# Interface edits in a minibinder against a Lactobacillaceae FMN reductase

The binder covered a mixed surface on the NAD(P)H-dependent FMN reductase of Lactobacillaceae: a methionine-rich loop, a strand ending in exposed backbone, a cluster of basic side chains and the end of a helix.

Target sequence: MTKSVIETLQDHRTRRQFTTEPISDAQFAQIITTAQQMPTSQYLQAYSLIEITQPALRQQLATITMMPTVGENGRLLVVVADQHRNVKLAPGATTRRALSEFDRFAGSIEDATLITAAMVMVAESMGLGSVVLGSINNDTQAVIDALHLPDLTLPVFGLQLGHPADVPEKKPRLGLPAVLFQDTYAEPASYQAELDRFDGVLNQYYQHRSSHARTEHLAHMTQEATHSAAKRREFLTIARQQGFLPELDQ

Starting binder, 67 residues: MSEAFEKVQDYYEDSEFEGYPSLEYIEPHLESEDEEAREMAKKILEIDDEDEVKDLIDEFFDKYIYK

Computed backbone of the complex, before any changes:
Amino acid sequence: MTKSVIETLQDHRTRRQFTTEPISDAQFAQIITTAQQMPTSQYLQAYSLIEITQPALRQQLATITMMPTVGENGRLLVVVADQHRNVKLAPGATTRRALSEFDRFAGSIEDATLITAAMVMVAESMGLGSVVLGSINNDTQAVIDALHLPDLTLPVFGLQLGHPADVPEKKPRLGLPAVLFQDTYAEPASYQAELDRFDGVLNQYYQHRSSHARTEHLAHMTQEATHSAAKRREFLTIARQQGFLPELDQ
Amino acid sequence: MSEAFEKVQDYYEDSEFEGYPSLEYIEPHLESEDEEAREMAKKILEIDDEDEVKDLIDEFFDKYIYK
């Protein structure tokens, strides 16, 4: 029996440890084909999914993502932004230019993001766990080389699905006054009060979690997020080398 | 092992979307025959400056892990 969408998302937490119990081919196909019903920009379906089954390749991706647990258990996907298929379907310089420019490049990232989020929801509704791995792009070129990705493709996420072996604590989320505005970007009167309330909630979460207890607040989390590894900063250059964003070359 | 490394690792582990620098990738290099790798692994685990630890982790992975 599956959980409702609301129950699934209210119970969500990223799972990083999985049992050896397999995901069947039928479950895996159901997760993917259900998630494919998400809308895509211009109906282009501008993604491809590559399942990683070779042990050596899984270990390579575990190293790239800095997560040894990626190397074992469950099933591992690389979600690819893909305009290569569409250019082959309708070849020509006009198509190549249009599908490689920022609008359609961004559309392929959006398509890949929507199907990834949907796969998470479908898998978790079945009692599975998931981790989305933006860290697949810690070494984008290594992923491109290992997977033989053609021009007009770019890895966007890793996604590991499996039977969860961990039960991490549920992370708090900002309340509506901080994220939902009416008509314009106009912070409601309760906006600052919500930020202050959330800092209190966040601090309680970090002080009372089962491991690595600490004092925390949003501004500090933001400051920590300003760090970016040198290889991650290569992403734009590599996207251009893959043939995307030709307007940046003019 | 310093508080700085543990805090940096903890911040990466908090990412719902990113990986984190596992000790599993650094610790074996404490006994590396490569003196530079050995010293860098030691600094990563001992220096009490979070920003410097982050920079060293990036350099360490670039030199010794991602190739």

All structures and binding effects were model predictions, and experiments might show something different. Each step edited the baseline, meaning the best design so far, and edits were carried forward only where stated. Edits always refer to binder residues.

## The methionine-rich loop and the central strand

In step 1, E24D/Y25E/F61Q scored below the starting design. Binder E24 had rested against target P68, binder Y25 against target T63, M66 and P68, and binder F61 against target M66. The variant could not be placed reliably, but replacing two aromatic rings with polar groups probably suited this largely nonpolar patch poorly.

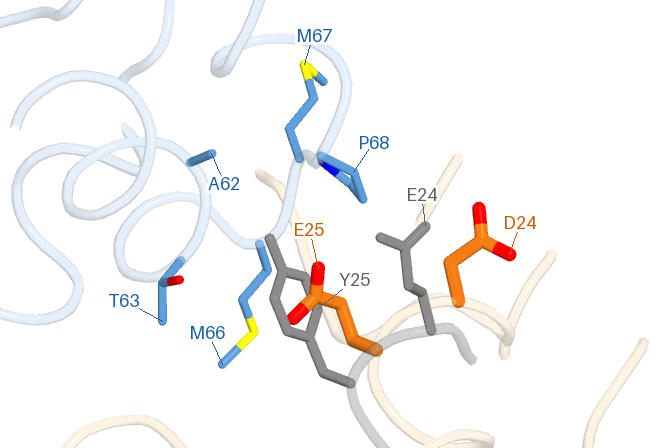
Y25E and E24D near target T63, M66 and P68, with old side chains in gray, new ones in orange and target residues in blue. Throughout, dashed lines are the polar contacts of just the one model drawn; only those that persist from model to model count as bonds in the text.

In step 2, E13K/I44L/Y66F scored level with the baseline. Without its hydroxyl, binder residue 66 lost a hydrogen bond to the backbone of target I64 but added packing against target M66 and N138. Binder residue 13 lost its backbone bond to target R16, and residue 44 stayed off the interface. Gains and losses may have cancelled.

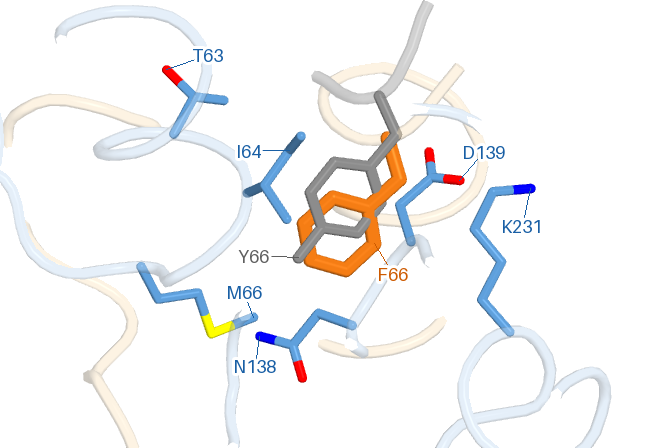
Y66F among target I64, M66, N138 and K231.

In step 3, E13K/F17M/Y66F was predicted to bind more tightly and became the baseline. Binder M17 kept the phenylalanine's contacts with target V132 and G134, reached target F157 and added a backbone hydrogen bond with target S135. As in step 2, binder G19 and Y20 paired with the backbone of target T65 and M66. The two shared edits had brought no gain alongside I44L, which pointed to F17M, whose flexible side chain may have seated the loop better.

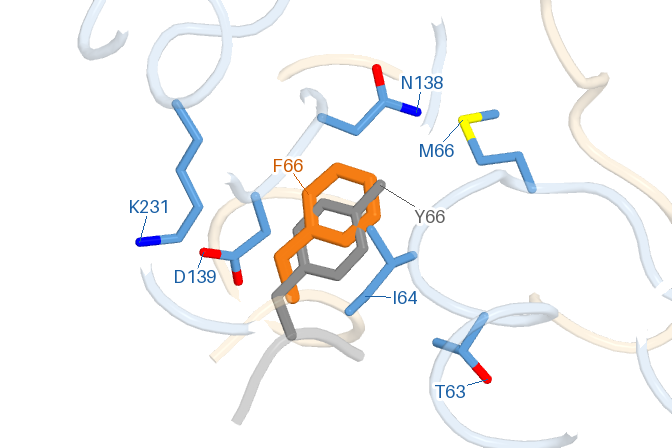
Y66F with target I64, M66, N138 and D139.

Step 4, E16R/Y20V/S22G, produced a large predicted loss. Binder E16 had formed a salt bridge with target R173 and lain against target K171, so arginine there probably met repulsion. Valine might also have disturbed the backbone pairing of binder residue 20, and glycine loosened the loop, but no dependable pose emerged to check this.

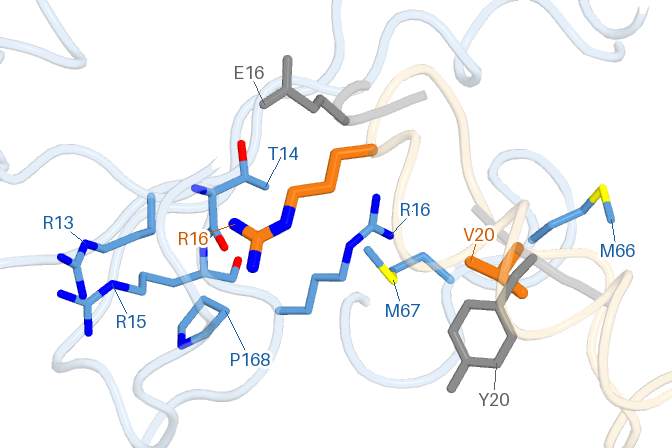
E16R and Y20V, laid onto the earlier design's pose, near target R16, M66 and M67.

In step 5, F61V/D62E came out behind in the prediction. Binder F61 had covered target M66, and binder D62 had hydrogen-bonded to the backbone of target A230. The new geometry was uncertain; valine may have been too short for the first contact, or glutamate too long for the second.

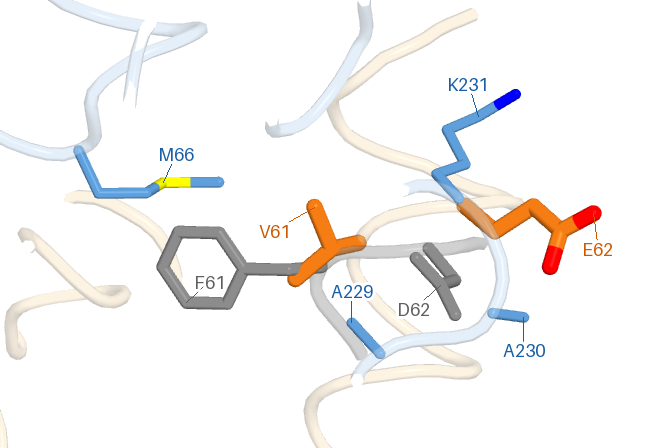
D62E and F61V beside target M66, A230 and K231.

With M17F/E24M in step 6, the modelled interface deteriorated sharply, leaving no trustworthy pose. The edits removed the methionine lying against target V132 and F157 and the glutamate touching target P68. This agreed with a preference for methionine at binder position 17, although E24M could have contributed.

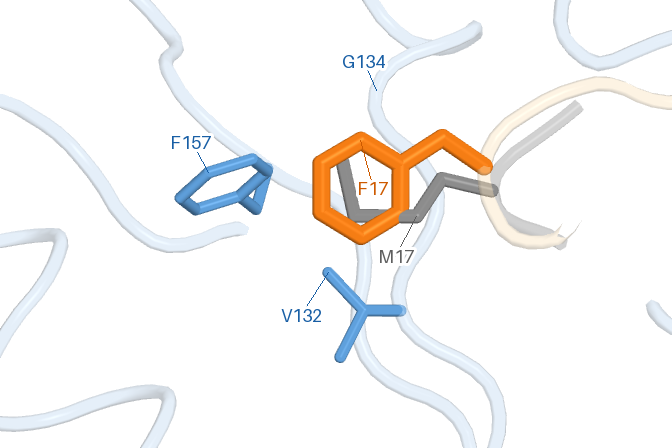
M17F beside target V132, G134 and F157.

In step 7, M17I/E18M/E31D was predicted to bind more weakly. Branched isoleucine may have hindered backbone pairing with target G134 and S135, and E18M removed the charge that had paired with target R232. Binder E31 had made no lasting contact. The variant's placement was doubtful, so the cause remained open.

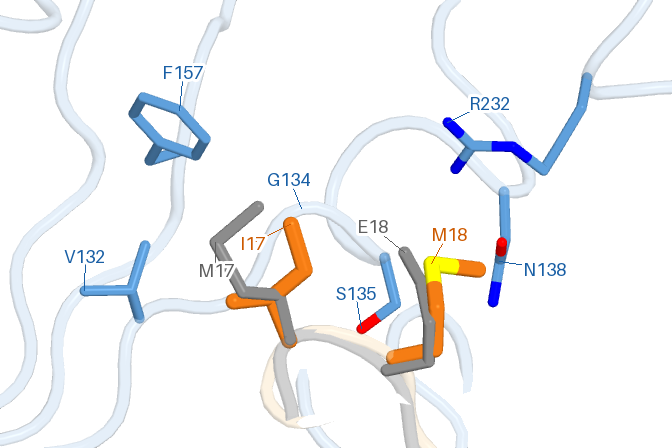
M17I and E18M near target V132, S135 and R232.

## The helix end and the basic cluster

Step 8, K54Y/D62G, gave a predicted gain and was carried forward. Binder Y54 replaced a salt bridge to target E224 with a hydrogen bond and still lay against target H227, a plausible partner for an aromatic ring. Binder residue 62 gave up its bond to the backbone of target A230, which binder D58 took over. Neither edit was tested alone.

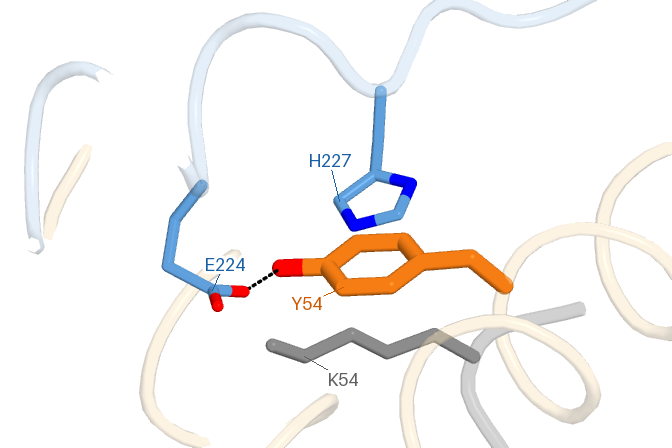
K54Y beside target E224 and H227.

In step 9, D14K/E18D/D58T scored far below the baseline. Binder D14 had bridged target R209 and R214 and hydrogen-bonded to target Y206, so lysine probably brought positive charge into an already positive site. The other edits altered side chains that had engaged target R232 and A230. Without a credible pose, their effects were unknown.

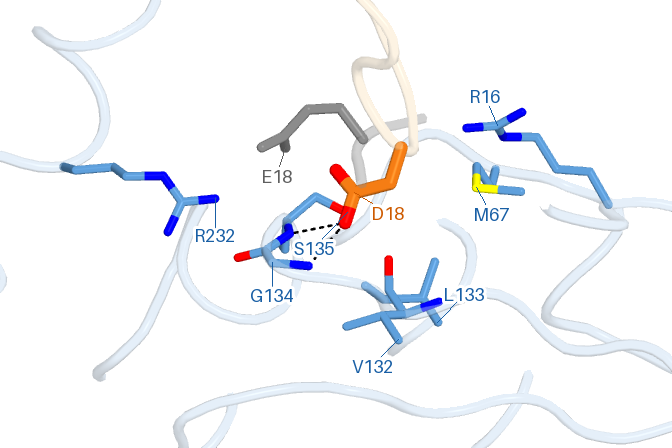
E18D near target R16, S135 and R232.

In step 10, M17Q/D58E came out behind in the prediction. Binder Q17 retained the backbone bonds but lost target F157, suggesting that an amide suited this nonpolar spot less well than methionine. The longer binder E58 shifted from target A230 toward S228 and A229, and binder Y54 lost its bond to target E224.

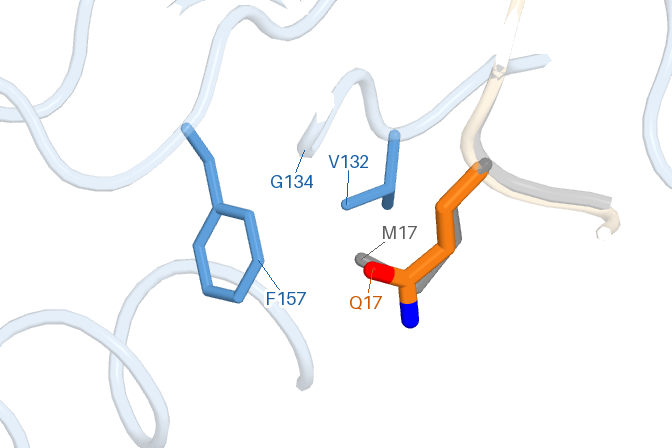
M17Q with target V132, G134 and F157.

Step 11, D14N/E24P/Y54L, was predicted to bind much more weakly, and its position on the target was unresolved. Asparagine lacked the charge to pair with target R209 and R214, proline could have distorted the binder's second helix, and leucine could not hydrogen-bond to target E224. Any of these might have mattered.

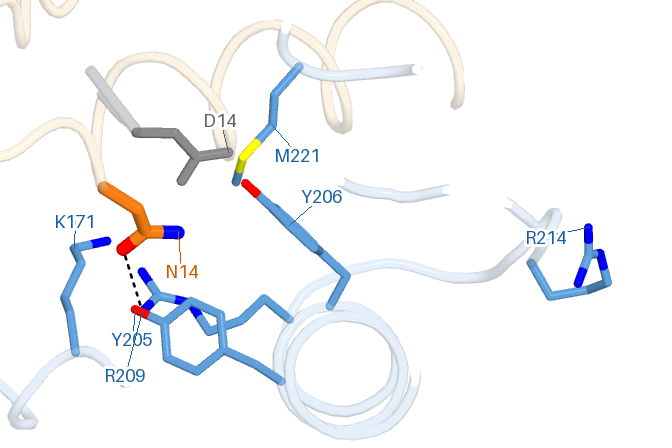
D14N among target Y206, R209 and R214.

## The central loop and its flanking helices

With Y25V/G62D in step 12, the modelled interface deteriorated. Binder V25 lost the tyrosine's packing on target M66 and P68, along with its hydrogen bonds to the target backbone. Binder D62 gained a salt bridge with target K231, while binder E24 left target P68 and binder Y54 lost its bond to target E224. The added ion pair apparently did not compensate.

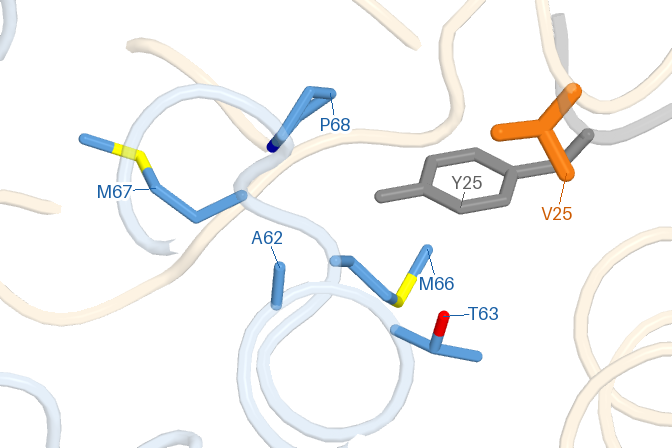
Y25V near target A62, M66 and P68.

In step 13, E18G scored above the baseline and replaced it. Binder G18 kept a backbone bond to target R16 but surrendered the salt bridge with target R232 and the contacts with target S135. Binder M17 gained another backbone bond to S135, and binder Y12 reached target M66. Glycine's small size and backbone freedom may have let the loop settle more favorably.

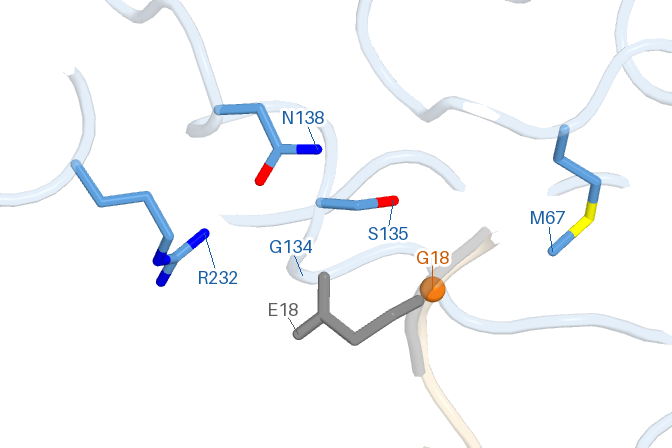
E18G beside target G134, S135 and R232.

Step 14, I65V, left the prediction essentially unchanged. Both side chains only grazed target T63, so the missing methyl group probably had little to contribute.

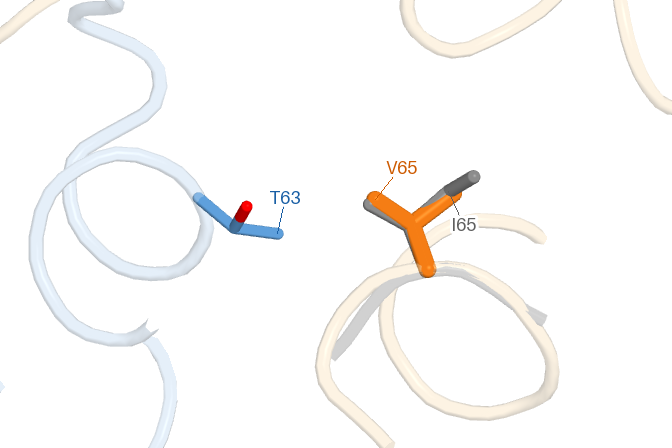
I65V next to target T63.

In step 15, Y25L scored on a par with the baseline. Binder L25 held on to target M66 but lost target T63, P68 and the bond to the M67 backbone. The tyrosine hydroxyl therefore seemed dispensable, and leucine reached the patch where valine had not.

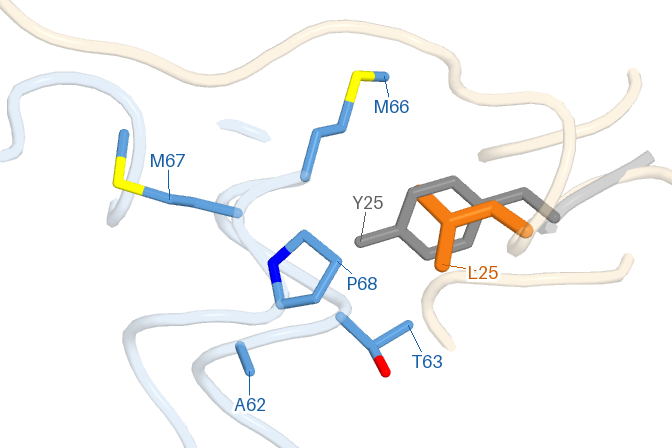
Y25L near target T63, M66, M67 and P68.

Step 16, D10H/E50K/F61K, brought a large predicted loss and no reliable pose. Binder D10 had formed salt bridges with target R209 and R214, which histidine could not replace, and F61K put a charge where a ring had covered target M66. Any relief of the repulsion between binder E50 and target E224 was presumably outweighed.

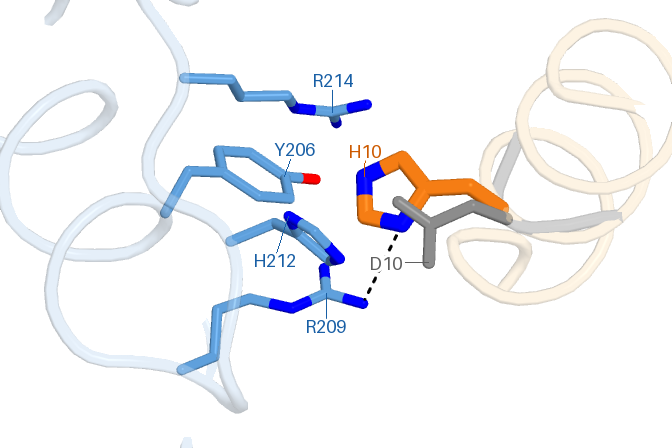
D10H beside target R209, H212 and R214.

In step 17, Q9V/Y25L/I65V came out ahead in the prediction and was kept. Binder L25 lay against target M66 and P68, binder V65 brushed target T63, and binder position 9 made no persistent contact before or after. Y25L and I65V had each been neutral alone, implicating Q9V or the combination, but the contacts did not explain the gain.

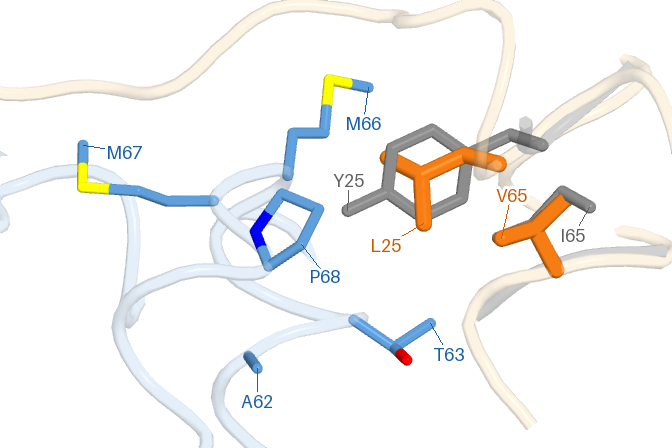
Y25L and I65V near target T63, M66 and P68.

## The whole interface

The design from step 17 was the best overall and scored far above the start, carrying Q9V/E13K/F17M/E18G/Y25L/K54Y/D62G/I65V/Y66F. Its interface was predicted with confidence.

Final sequence: MSEAFEKVVDYYKDSEMGGYPSLELIEPHLESEDEEAREMAKKILEIDDEDEVYDLIDEFFGKYVFK

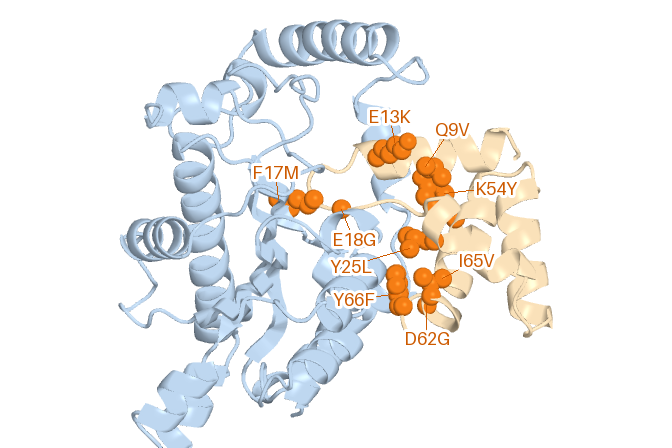
The final complex, with the target in pale blue, the binder in pale orange and side chains that differ from the start as orange spheres.

The predictions favored a binder loop that hydrogen-bonded to the target backbone, with methionine at position 17 against target V132 and glycine at 18. They also favored acids at binder positions 10, 14 and 16, facing target R209, R214 and R173. The patch around target M66 suited sizeable nonpolar groups: leucine or tyrosine at binder position 25 and aromatic rings at 61 and 66. At the helix end, binder Y54 and D58, accompanied by G62, engaged target E224, H227 and A230.

Designs fared worse in the prediction when they neutralized or reversed those three acids, put short or polar side chains at binder positions 25 or 61, or replaced binder M17, although all of this evidence came from combined edits. Not every salt bridge was worth keeping, since giving up the one to target R232 came with a predicted gain.